Engineer: The target is a cupin type-2 domain-containing protein from unclassified Acidobacteriota: MMLLMRIDRWDVRRDGPLSEAALQRKLQALGYQVTARTYSSGSASPTCTDSKERIEAVVHGLVKVSIDGEAAILTAGDVVYVPRGAVRRVEVVGTNSAHCLEAVYQTDEDEVA

The starting antibody Fv, numbered sequentially along each chain, is: VH: EVQLVESGGGLVQPGGSLRLSCAASGFTVSNYPIHWVRQAPGKGLEWVAGISPSLGLTYYADSVKGRFTISADTSKNTAYLQMNSLRAEDTAVYYCARIRGSKGNAFAYWGQGTLVTVSS VL: DIQMTQSPSSLSASVGDRVTITCRASQDVSFLVAWYQQKPGKAPKLLISWNDELASGVPSRFSGSGSGTDFTLTISSLQPEDFATYYCQQYRSLPWTFGQGTKVEIK

Predicted structure:
Amino acid sequence: MMLLMRIDRWDVRRDGPLSEAALQRKLQALGYQVTARTYSSGSASPTCTDSKERIEAVVHGLVKVSIDGEAAILTAGDVVYVPRGAVRRVEVVGTNSAHCLEAVYQTDEDEVA
Amino acid sequence: EVQLVESGGGLVQPGGSLRLSCAASGFTVSNYPIHWVRQAPGKGLEWVAGISPSLGLTYYADSVKGRFTISADTSKNTAYLQMNSLRAEDTAVYYCARIRGSKGNAFAYWGQGTLVTVSS
Amino acid sequence: DIQMTQSPSSLSASVGDRVTITCRASQDVSFLVAWYQQKPGKAPKLLISWNDELASGVPSRFSGSGSGTDFTLTISSLQPEDFATYYCQQYRSLPWTFGQGTKVEIK
């Protein structure tokens, strides 16, 4: 069964000029806690799972994000949602580093309604 | 169980002020953005304001900016909407709502609403 | 601001009918669309997040589809408890905006 990747792209006409601050403000408006992370060229995160939903957003650079066997290449302004429990890996593409924002919801809480 | 209970609605003259309360239970207000959404009689839903207490961030619709102030008191687990310079167009049922906590954070939990009537 | 325009404003249907409600965004909102059900005198109830993911406890007869600017809520076999007003909402960009609503009536 193929998992649908949830990717949202920045559009300057809709969203205004792209910047780290603007991308952070957008994610915060949705309710997420945001931290920055820089990946060195040639590096990758471990393959892992998380009990919390996560967002990976790219400020600069090029990354491959793998989620439950599906992968996509993300670049500046791209945002992907990683569902809780999904198997995830982030890998820098090319010879340059990547600067990303990681957004997480601070409290796991099941939806009741 | 997540619950939101609004209070403070009533009849007020144009130019007057009113403070709405949104008392939360089943979760800690500082952990979740809370929003106010209003519905004029016989009309649709209109987002009014939002607060992320842990981040210290507030957001307002243009129609209320400068007149309404959203706040939260974490010690009382309650959010507030201070409404000043009220106009007839502000007449509505005011709901408080909490984000879902997942899947992009649509509004998953709603209070019962409190009616604000602005009339001469 | 991104405007959400629903169609139709109202419709009449019988129990068992397939009902389709559409929503158009004035700008691309990706998949960040929610659908709500509201009965008279009650608060809205979240039905669908992320365009097509049912909220917990929502019957499988409800489904969402679409992308970008055009979105659809479908009720595959209308039940007596489904007579209500339905709203779409975008939550891609502030200010968060709702469609004007679609009233689904018996008959």
């Amino acid at each position: 069964m193929m998992l649908l990747m949830r990717i949202d792209r920045w559009d300057v006409r809709r969203d205004g000029p792209l910047s780290e601050a603007a991308l952070q403000r957008k994610l915060q408006a949705l309710g997420y806690q945001v931290t920055a992370r820089t990946y060195s060229s040639g590096s990758a995160s471990p393959t892992c799972t998380d009990s919390k939903e996560r967002i990976e957003a790219v400020v600069h650079g090029l990354v491959k994000v793998s989620i439950d066997g599906e992968a996509a290449i993300l670049t500046a302004g791209d945002v992907v949602y990683v569902p809780r429990g999904a198997v995830r890996r982030v890998e820098v593409v090319g010879t340059n580093s990547a600067h990303c924002l990681e957004a997480v919801y601070q409290t796991d809480e099941d939806e009741v309604a | 169980e997540v619950q939101l209970v609004e209070s403070g609605g009533g009849l007020v003259q144009p130019g007057g002020s009113l403070r709405l309360s949104c008392a939360a239970s089943g979760f800690t207000v500082s952990n979740y953005p809370i929003h106010w959404v209003r519905q004029a009689p016989g009309k649709g839903l209109e987002w009014v304001a939002g607060i992320s207490p842990s981040l210290g961030l507030t957001y307002y619709a243009d129609s209320v900016k400068g007149r309404f102030t959203i706040s939260a008191d974490t010690s009382k687990n309650t959010a507030y909407l201070q409404m000043n310079s009220l106009r007839a167009e502000d007449t509505a049922v005011y709901y408080c709502a909490r984000i879902r906590g997942s899947k992009g954070n649509a509004f998953a939990y709603w209070g019962q609403g409190t009616l604000v009537t602005v009339s001469s | 601001d991104i405007q959400m325009t629903q169609s139709p404003s109202s419709l009449s249907a019988s129990v068992g009918d397939r009902v389709t409600i559409t929503c158009r965004a004035s700008q691309d909102v990706s998949f960040l669309v929610a659908w709500y059900q509201q009965k008279p005198g009650k608060a809205p109830k979240l039905l669908i997040s992320w365009n097509d993911e049912l909220a917990s406890g929502v019957p499988s007869r409800f489904s969402g589809s679409g992308s970008g600017t055009d979105f659809t809520l479908t009720i595959s076999s209308l039940q007596p408890e489904d007579f209500a007003t339905y709203y779409c909402q975008q939550y891609r960009s502030l200010p968060w905006t709702f469609g004007q609503g679609t009233k689904v009536e018996i008959k």

Analyst: All structures and outcomes here are computed, with each change's effect inferred from a predicted complex rather than measured.

Engineer: Where does heavy-chain P33M and N105P with light-chain S93E stand against the starting design?

Analyst: Ahead in predicted binding, so it becomes the parent sequence. Heavy-chain M33 lies against target A29, L30 and G31, where proline hardly reached. Heavy-chain P105 gives up a hydrogen bond to the target L30 backbone and packs against that residue instead. Light-chain E93 sits near the like-charged target D15. Better nonpolar contact may explain the gain, but no change is isolated.

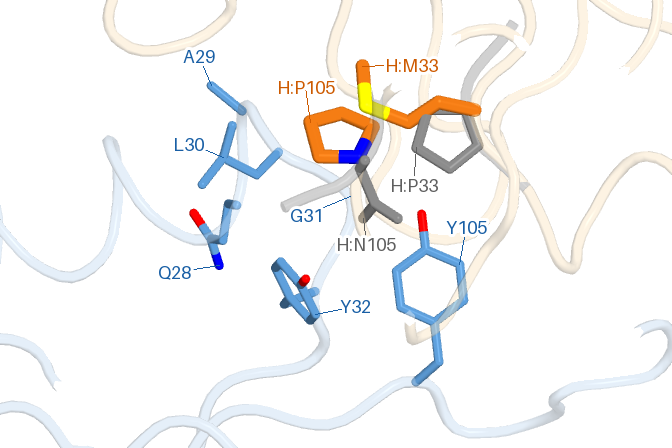
Heavy-chain P33M and N105P near target A29, L30 and G31, with old side chains gray, new ones orange and target residues blue. The close-ups each come from a single predicted structure, whose polar contacts are dashed; only those that persist from model to model count as bonds in the text.

Engineer: If I introduce heavy-chain G104T and light-chain E93A, does binding go down?

Analyst: Yes, it is predicted to drop, so neither stays. Heavy-chain G104 only grazes target Y32, and neither replacement finds a lasting contact. Removing the like charge near target D15 does not rescue the pair. Perhaps CDR-H3 needs glycine's flexibility.

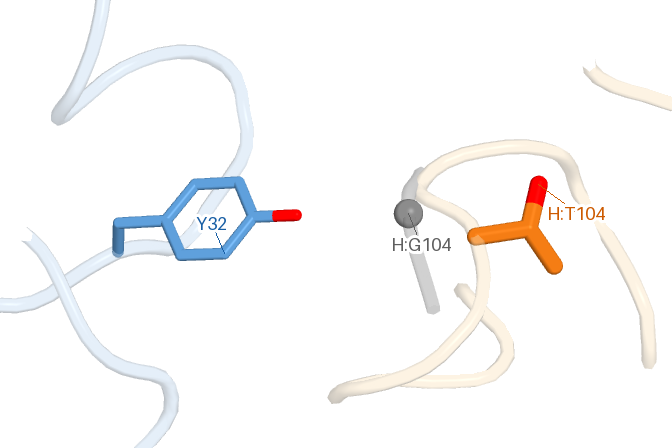
Heavy-chain G104T beside target Y32.

Engineer: What happens to affinity with heavy-chain S52R and F107L?

Analyst: Predicted affinity holds steady, and the parent sequence stays. Heavy-chain R52 gains a hydrogen bond to the target G31 backbone, but heavy-chain L55 loses target Q28, possibly offsetting it. Heavy-chain position 107 makes no stable contact either way.

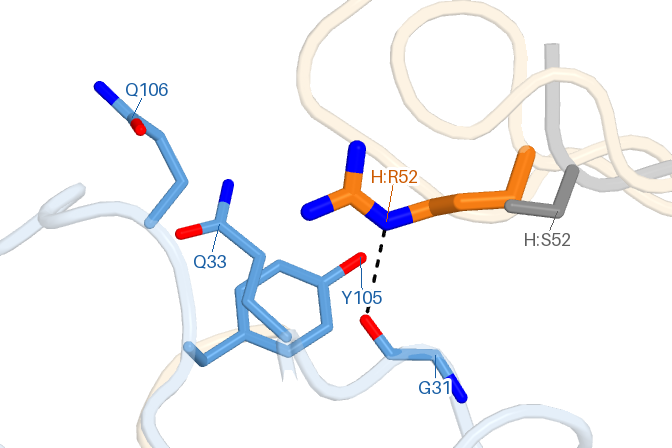
Heavy-chain S52R with target G31, Q33, Y105 and Q106.

Engineer: Where does heavy-chain M33F and R100N with light-chain L32F stand?

Analyst: About level in the predictions, so none is kept. Heavy-chain F33 covers the same target residues as methionine, and heavy-chain position 100 remains marginal. Light-chain F32 settles against target D8, which leucine only brushed, while light-chain W50 trades packing on target R6 for a backbone hydrogen bond.

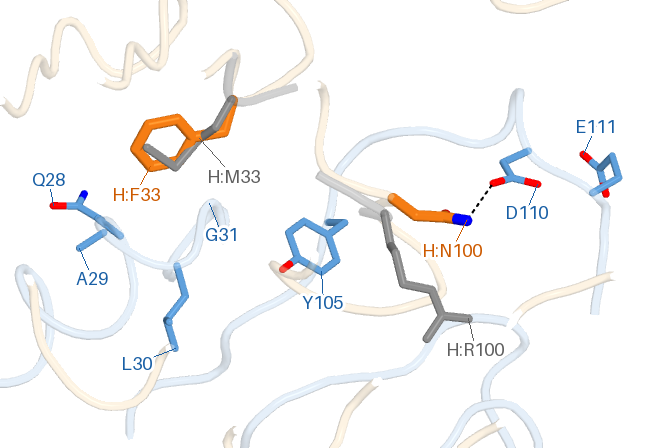
Heavy-chain M33F and R100N with target A29, L30, G31, Y105 and D110.

Engineer: Does binding go down with heavy-chain Y32F, R98E and G101K?

Analyst: Yes, modelled binding falls, and we discard them. Without its hydroxyl, heavy-chain F32 loses the hydrogen bond to the target E109 backbone, along with its packing. Reversing the charge at heavy-chain 98 removes a salt bridge to target D110. Heavy-chain K101 reaches target Y105, apparently too little compensation.

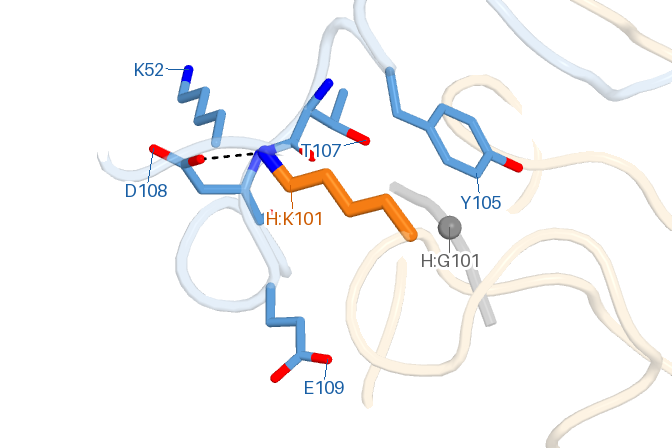
Heavy-chain G101K near target Y105, T107, D108 and E109.

Engineer: What do heavy-chain K103H and light-chain L32F do to affinity?

Analyst: Predicted affinity rises, and both join the parent sequence. Heavy-chain K103 sat near the positive target R84, whereas the mostly neutral histidine makes no lasting contact. Light-chain F32 again rests on target D8. Relieving repulsion may matter, since L32F brought no net gain with its earlier partners, but neither change appears alone.

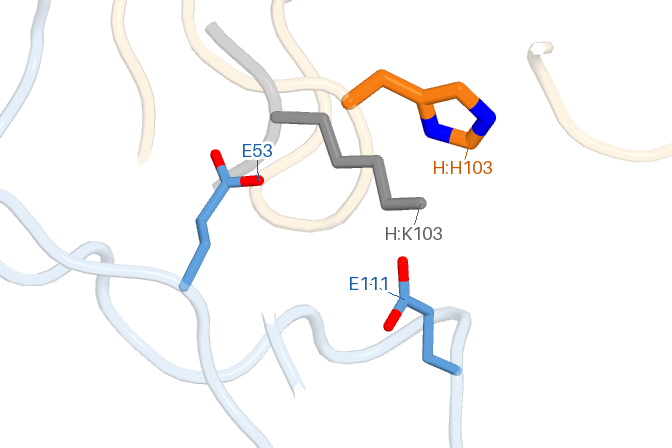
Heavy-chain K103H near target E53 and E111.

Engineer: Where does heavy-chain S102D with light-chain E53I stand?

Analyst: Ahead in the predictions, and both carry forward. In CDR-H3, D102 swaps a backbone hydrogen bond with target D108 for a salt bridge to target R84. In CDR-L2, I53 gives up a hydrogen bond to target Y81 but packs against both Y81 and R6. An aromatic ring and arginine's aliphatic stem plausibly suit isoleucine, though either change could drive the gain.

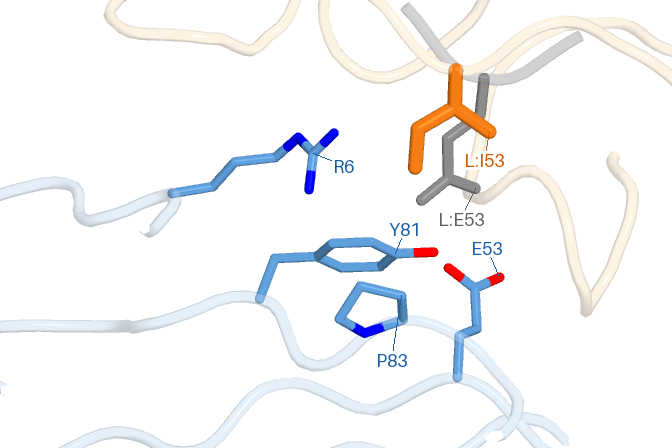
Light-chain E53I with target R6, E53, Y81 and P83.

Engineer: If I introduce heavy-chain M33W and P105N, does binding go down?

Analyst: Yes, predicted binding drops sharply, so both are rejected. In the parent sequence, these positions cover target A29, L30 and G31. The variant has no reliable pose, so its contacts cannot be read. Tryptophan may be too bulky, or the proline may now be important.

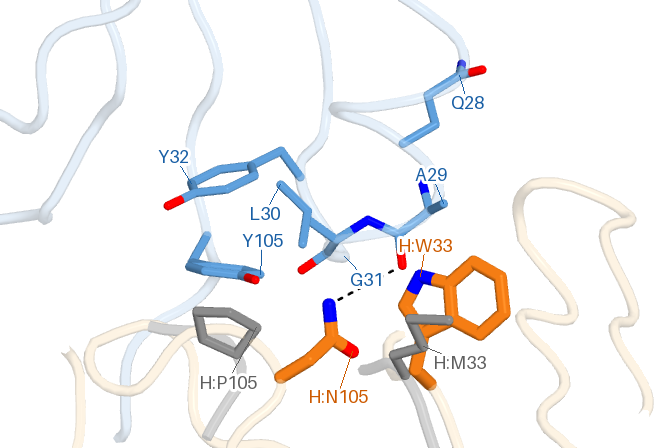
Heavy-chain M33W and P105N around target Q28 to Y32.

Engineer: What happens to affinity with heavy-chain L55I and P105N?

Analyst: Predicted affinity falls steeply, and neither stays. Heavy-chain I55 keeps target Q28 but loses Q33. Heavy-chain N105 still touches target L30, yet neighbouring G104 loses its backbone hydrogen bond to target E53. Both rounds restoring asparagine fare badly, suggesting that proline's rigidity helps shape this loop.

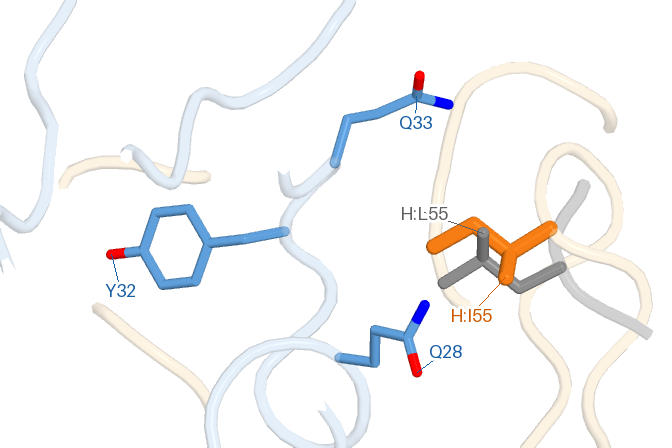
Heavy-chain L55I with target Q28, Y32 and Q33.

Engineer: Where does heavy-chain T28Y with light-chain L94M stand?

Analyst: Behind in the predictions, so the parent sequence holds. Heavy-chain Y28 only skims target V112, and light-chain M94 firms up a faint contact with target A29. Meanwhile, heavy-chain S54 loses target Q106 and heavy-chain R98 loses target E111. Those polar links may outweigh the added packing.

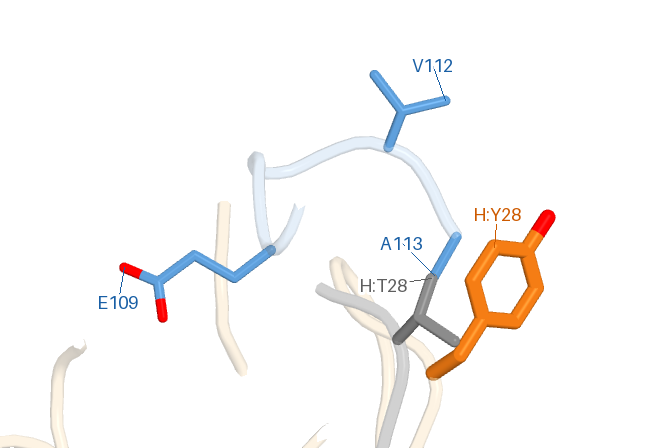
Heavy-chain T28Y near target E109, V112 and A113.

Engineer: Does binding go down with heavy-chain P105R and light-chain D28L?

Analyst: Yes, modelled binding drops, and we keep neither. Heavy-chain R105 retains target L30, adds Y32 and Y105, and forms a salt bridge with target E53. However, heavy-chain I99 loses target Y105, and light-chain position 28 trades its backbone hydrogen bond to target R14 for packing. The arginine may gain contacts at its neighbours' expense.

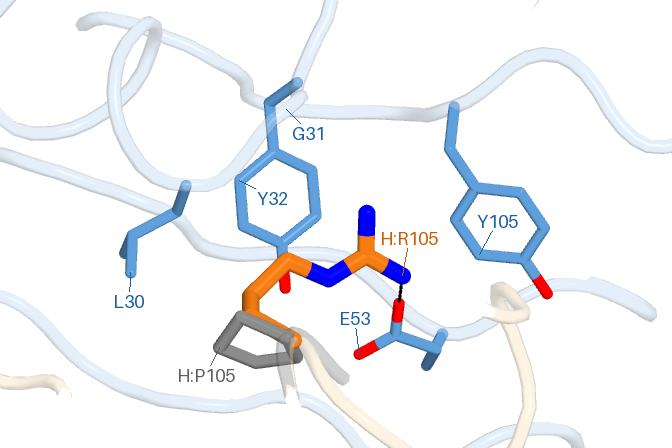
Heavy-chain P105R with target L30, Y32, E53 and Y105.

Engineer: What do heavy-chain P105Y and light-chain F31L do to affinity?

Analyst: Predicted affinity falls a long way, so both are dropped. The antibody adopts a different pose. Light-chain F31 spanned target R6, I7, D8 and Y81, while leucine meets L4 and R6. Heavy-chain Y105 touches target R14 as well as L30. Losing either the aromatic ring or the proline could explain the shift.

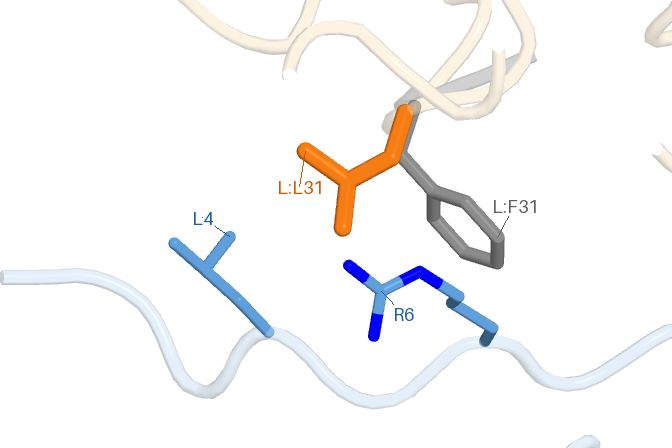
Light-chain F31L with target L4 and R6, the old binder laid onto the new pose.

Engineer: Where does light-chain I53L with Y91E stand?

Analyst: Behind in predicted binding, so neither is adopted. Light-chain L53 keeps target R6 but loses Y81. Light-chain E91 hardly reaches target L30, which tyrosine covered, and heavy-chain P105 loses L30 too. A carboxylate is probably a poor partner for that leucine.

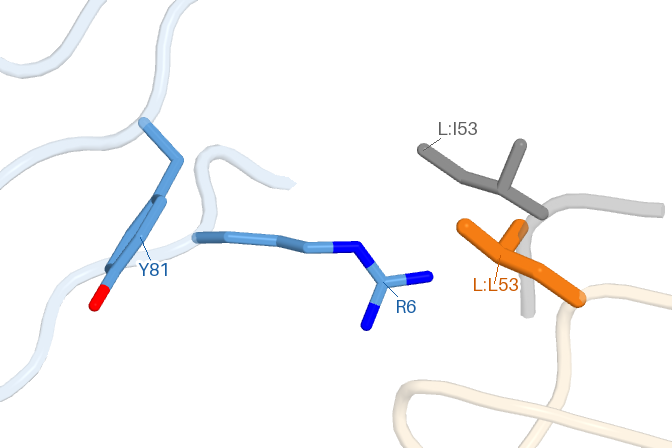
Light-chain I53L with target R6 and Y81.

Engineer: If I introduce light-chain D28N and R92I, does binding go down?

Analyst: No, it is predicted to hold steady, and the parent sequence stays. Light-chain N28 preserves the backbone hydrogen bond to target R14. Light-chain I92 forfeits salt bridges to target D8 and D15, but escapes the positive R14 and K26 and packs against R14. Lost attraction and relieved repulsion may cancel.

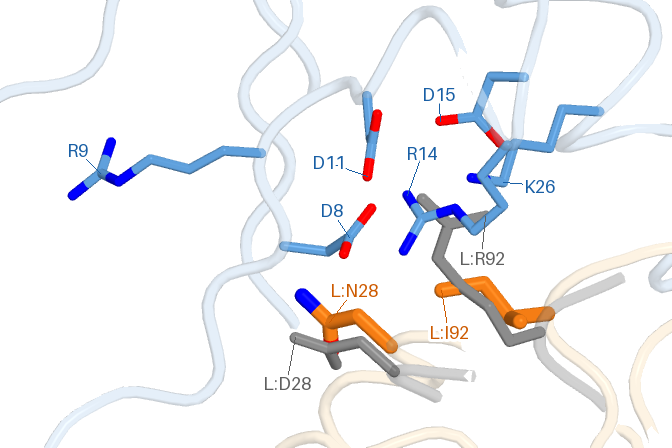
Light-chain R92I and D28N with target D8, R14, D15 and K26.

Engineer: What happens to affinity with heavy-chain T28I and L55R plus light-chain Y91E?

Analyst: Predicted affinity falls, and none is kept. Heavy-chain I28 gains target D108, but heavy-chain R55 only brushes target Q28 and Q33, where leucine packed. Light-chain E91 again loosens contact with target L30. Both rounds containing Y91E lose ground, which points toward the tyrosine without isolating it.

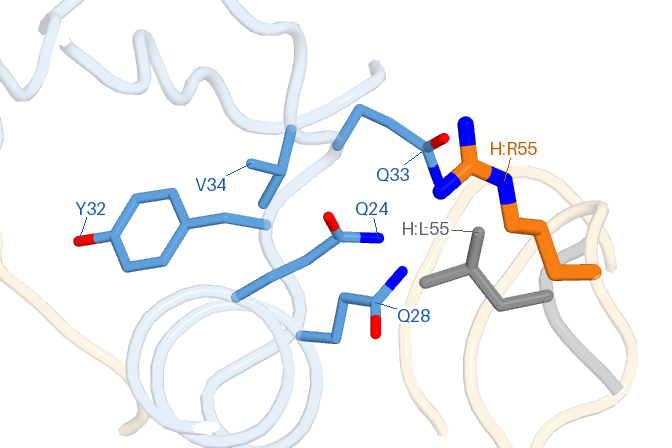
Heavy-chain L55R with target Q24, Q28, Q33 and V34.

Engineer: Where does light-chain S30E with F31R stand?

Analyst: Far behind in the predictions, with no trustworthy pose, so both go. Light-chain S30 hydrogen-bonded to target D8 and the I7 backbone, beside the broad contact of light-chain F31. Glutamate near target D8 and arginine near target R6 could each bring repulsion.

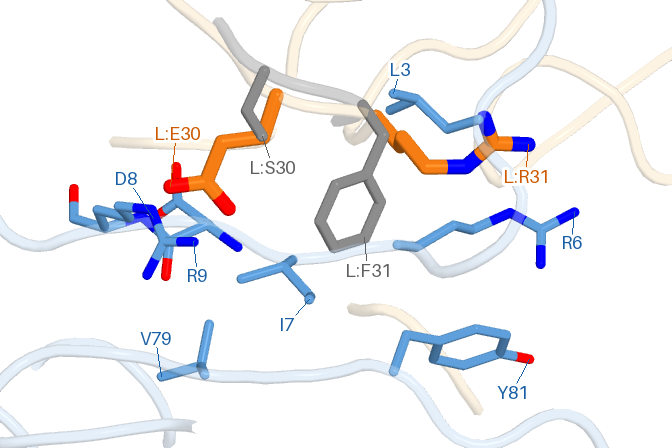
Light-chain S30E and F31R with target R6, I7, D8 and Y81, the variant laid onto the earlier pose.

Engineer: Does binding go down with light-chain S30E and L94G?

Analyst: Yes, predicted binding drops heavily, and the parent sequence stands. Light-chain E30 loses serine's hydrogen bonds and sits against the negative target D8. It forms a salt bridge with target R14, but light-chain Q27 and E93 lose their bonds to that arginine. Light-chain G94 removes only a faint contact with target A29, making S30E the likelier cause.

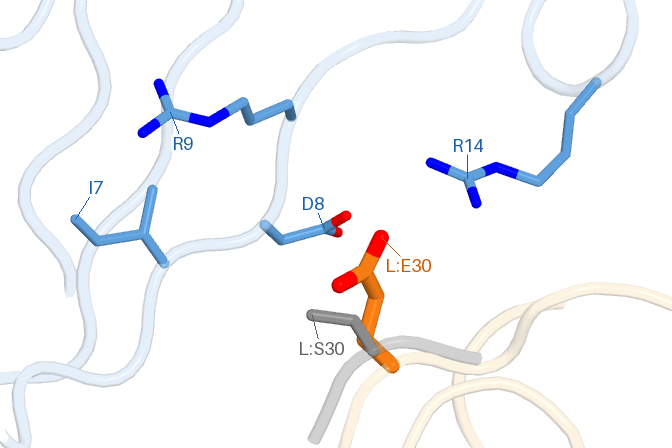
Light-chain S30E with target I7, D8, R9 and R14.

Engineer: Which design is best overall?

Analyst: The one carrying heavy-chain P33M, S102D, K103H and N105P with light-chain L32F, E53I and S93E. It has a confidently modelled interface and is predicted to bind far better than the start: VH: EVQLVESGGGLVQPGGSLRLSCAASGFTVSNYMIHWVRQAPGKGLEWVAGISPSLGLTYYADSVKGRFTISADTSKNTAYLQMNSLRAEDTAVYYCARIRGDHGPAFAYWGQGTLVTVSS VL: DIQMTQSPSSLSASVGDRVTITCRASQDVSFFVAWYQQKPGKAPKLLISWNDILASGVPSRFSGSGSGTDFTLTISSLQPEDFATYYCQQYRELPWTFGQGTKVEIK

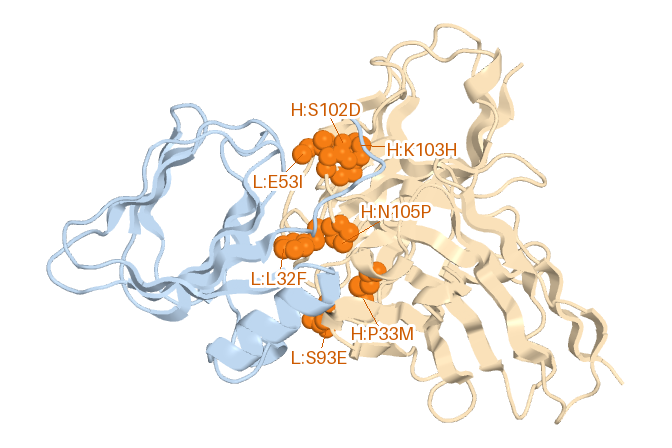
The whole final complex, target pale blue and binder pale orange, with side chains that differ from the start as orange spheres.

Engineer: So what does this target want from a binder?

Analyst: The predictions favor nonpolar cover over target Q28 to G31, from heavy-chain L55, M33 and P105 and light-chain Y91 and W96. Around target R6 to D8 and Y81, they favor a small hydrogen-bonding serine at light-chain 30, aromatics at 31, 32 and 50, and isoleucine at 53.

Charges in the best design mostly complement their surroundings: heavy-chain D102 meets target R84, light-chain D52 and E93 meet target R6 and R14, and heavy-chain R98 and Y32 hold the target's acidic tail. Light-chain 92, among mixed charges, appears more tolerant.

The predictions argue against glutamate at light-chain 30 or 91, a positive charge near target R84, and replacing light-chain F31 or heavy-chain G104 or P105. Because changes come in groups, these preferences remain inferences.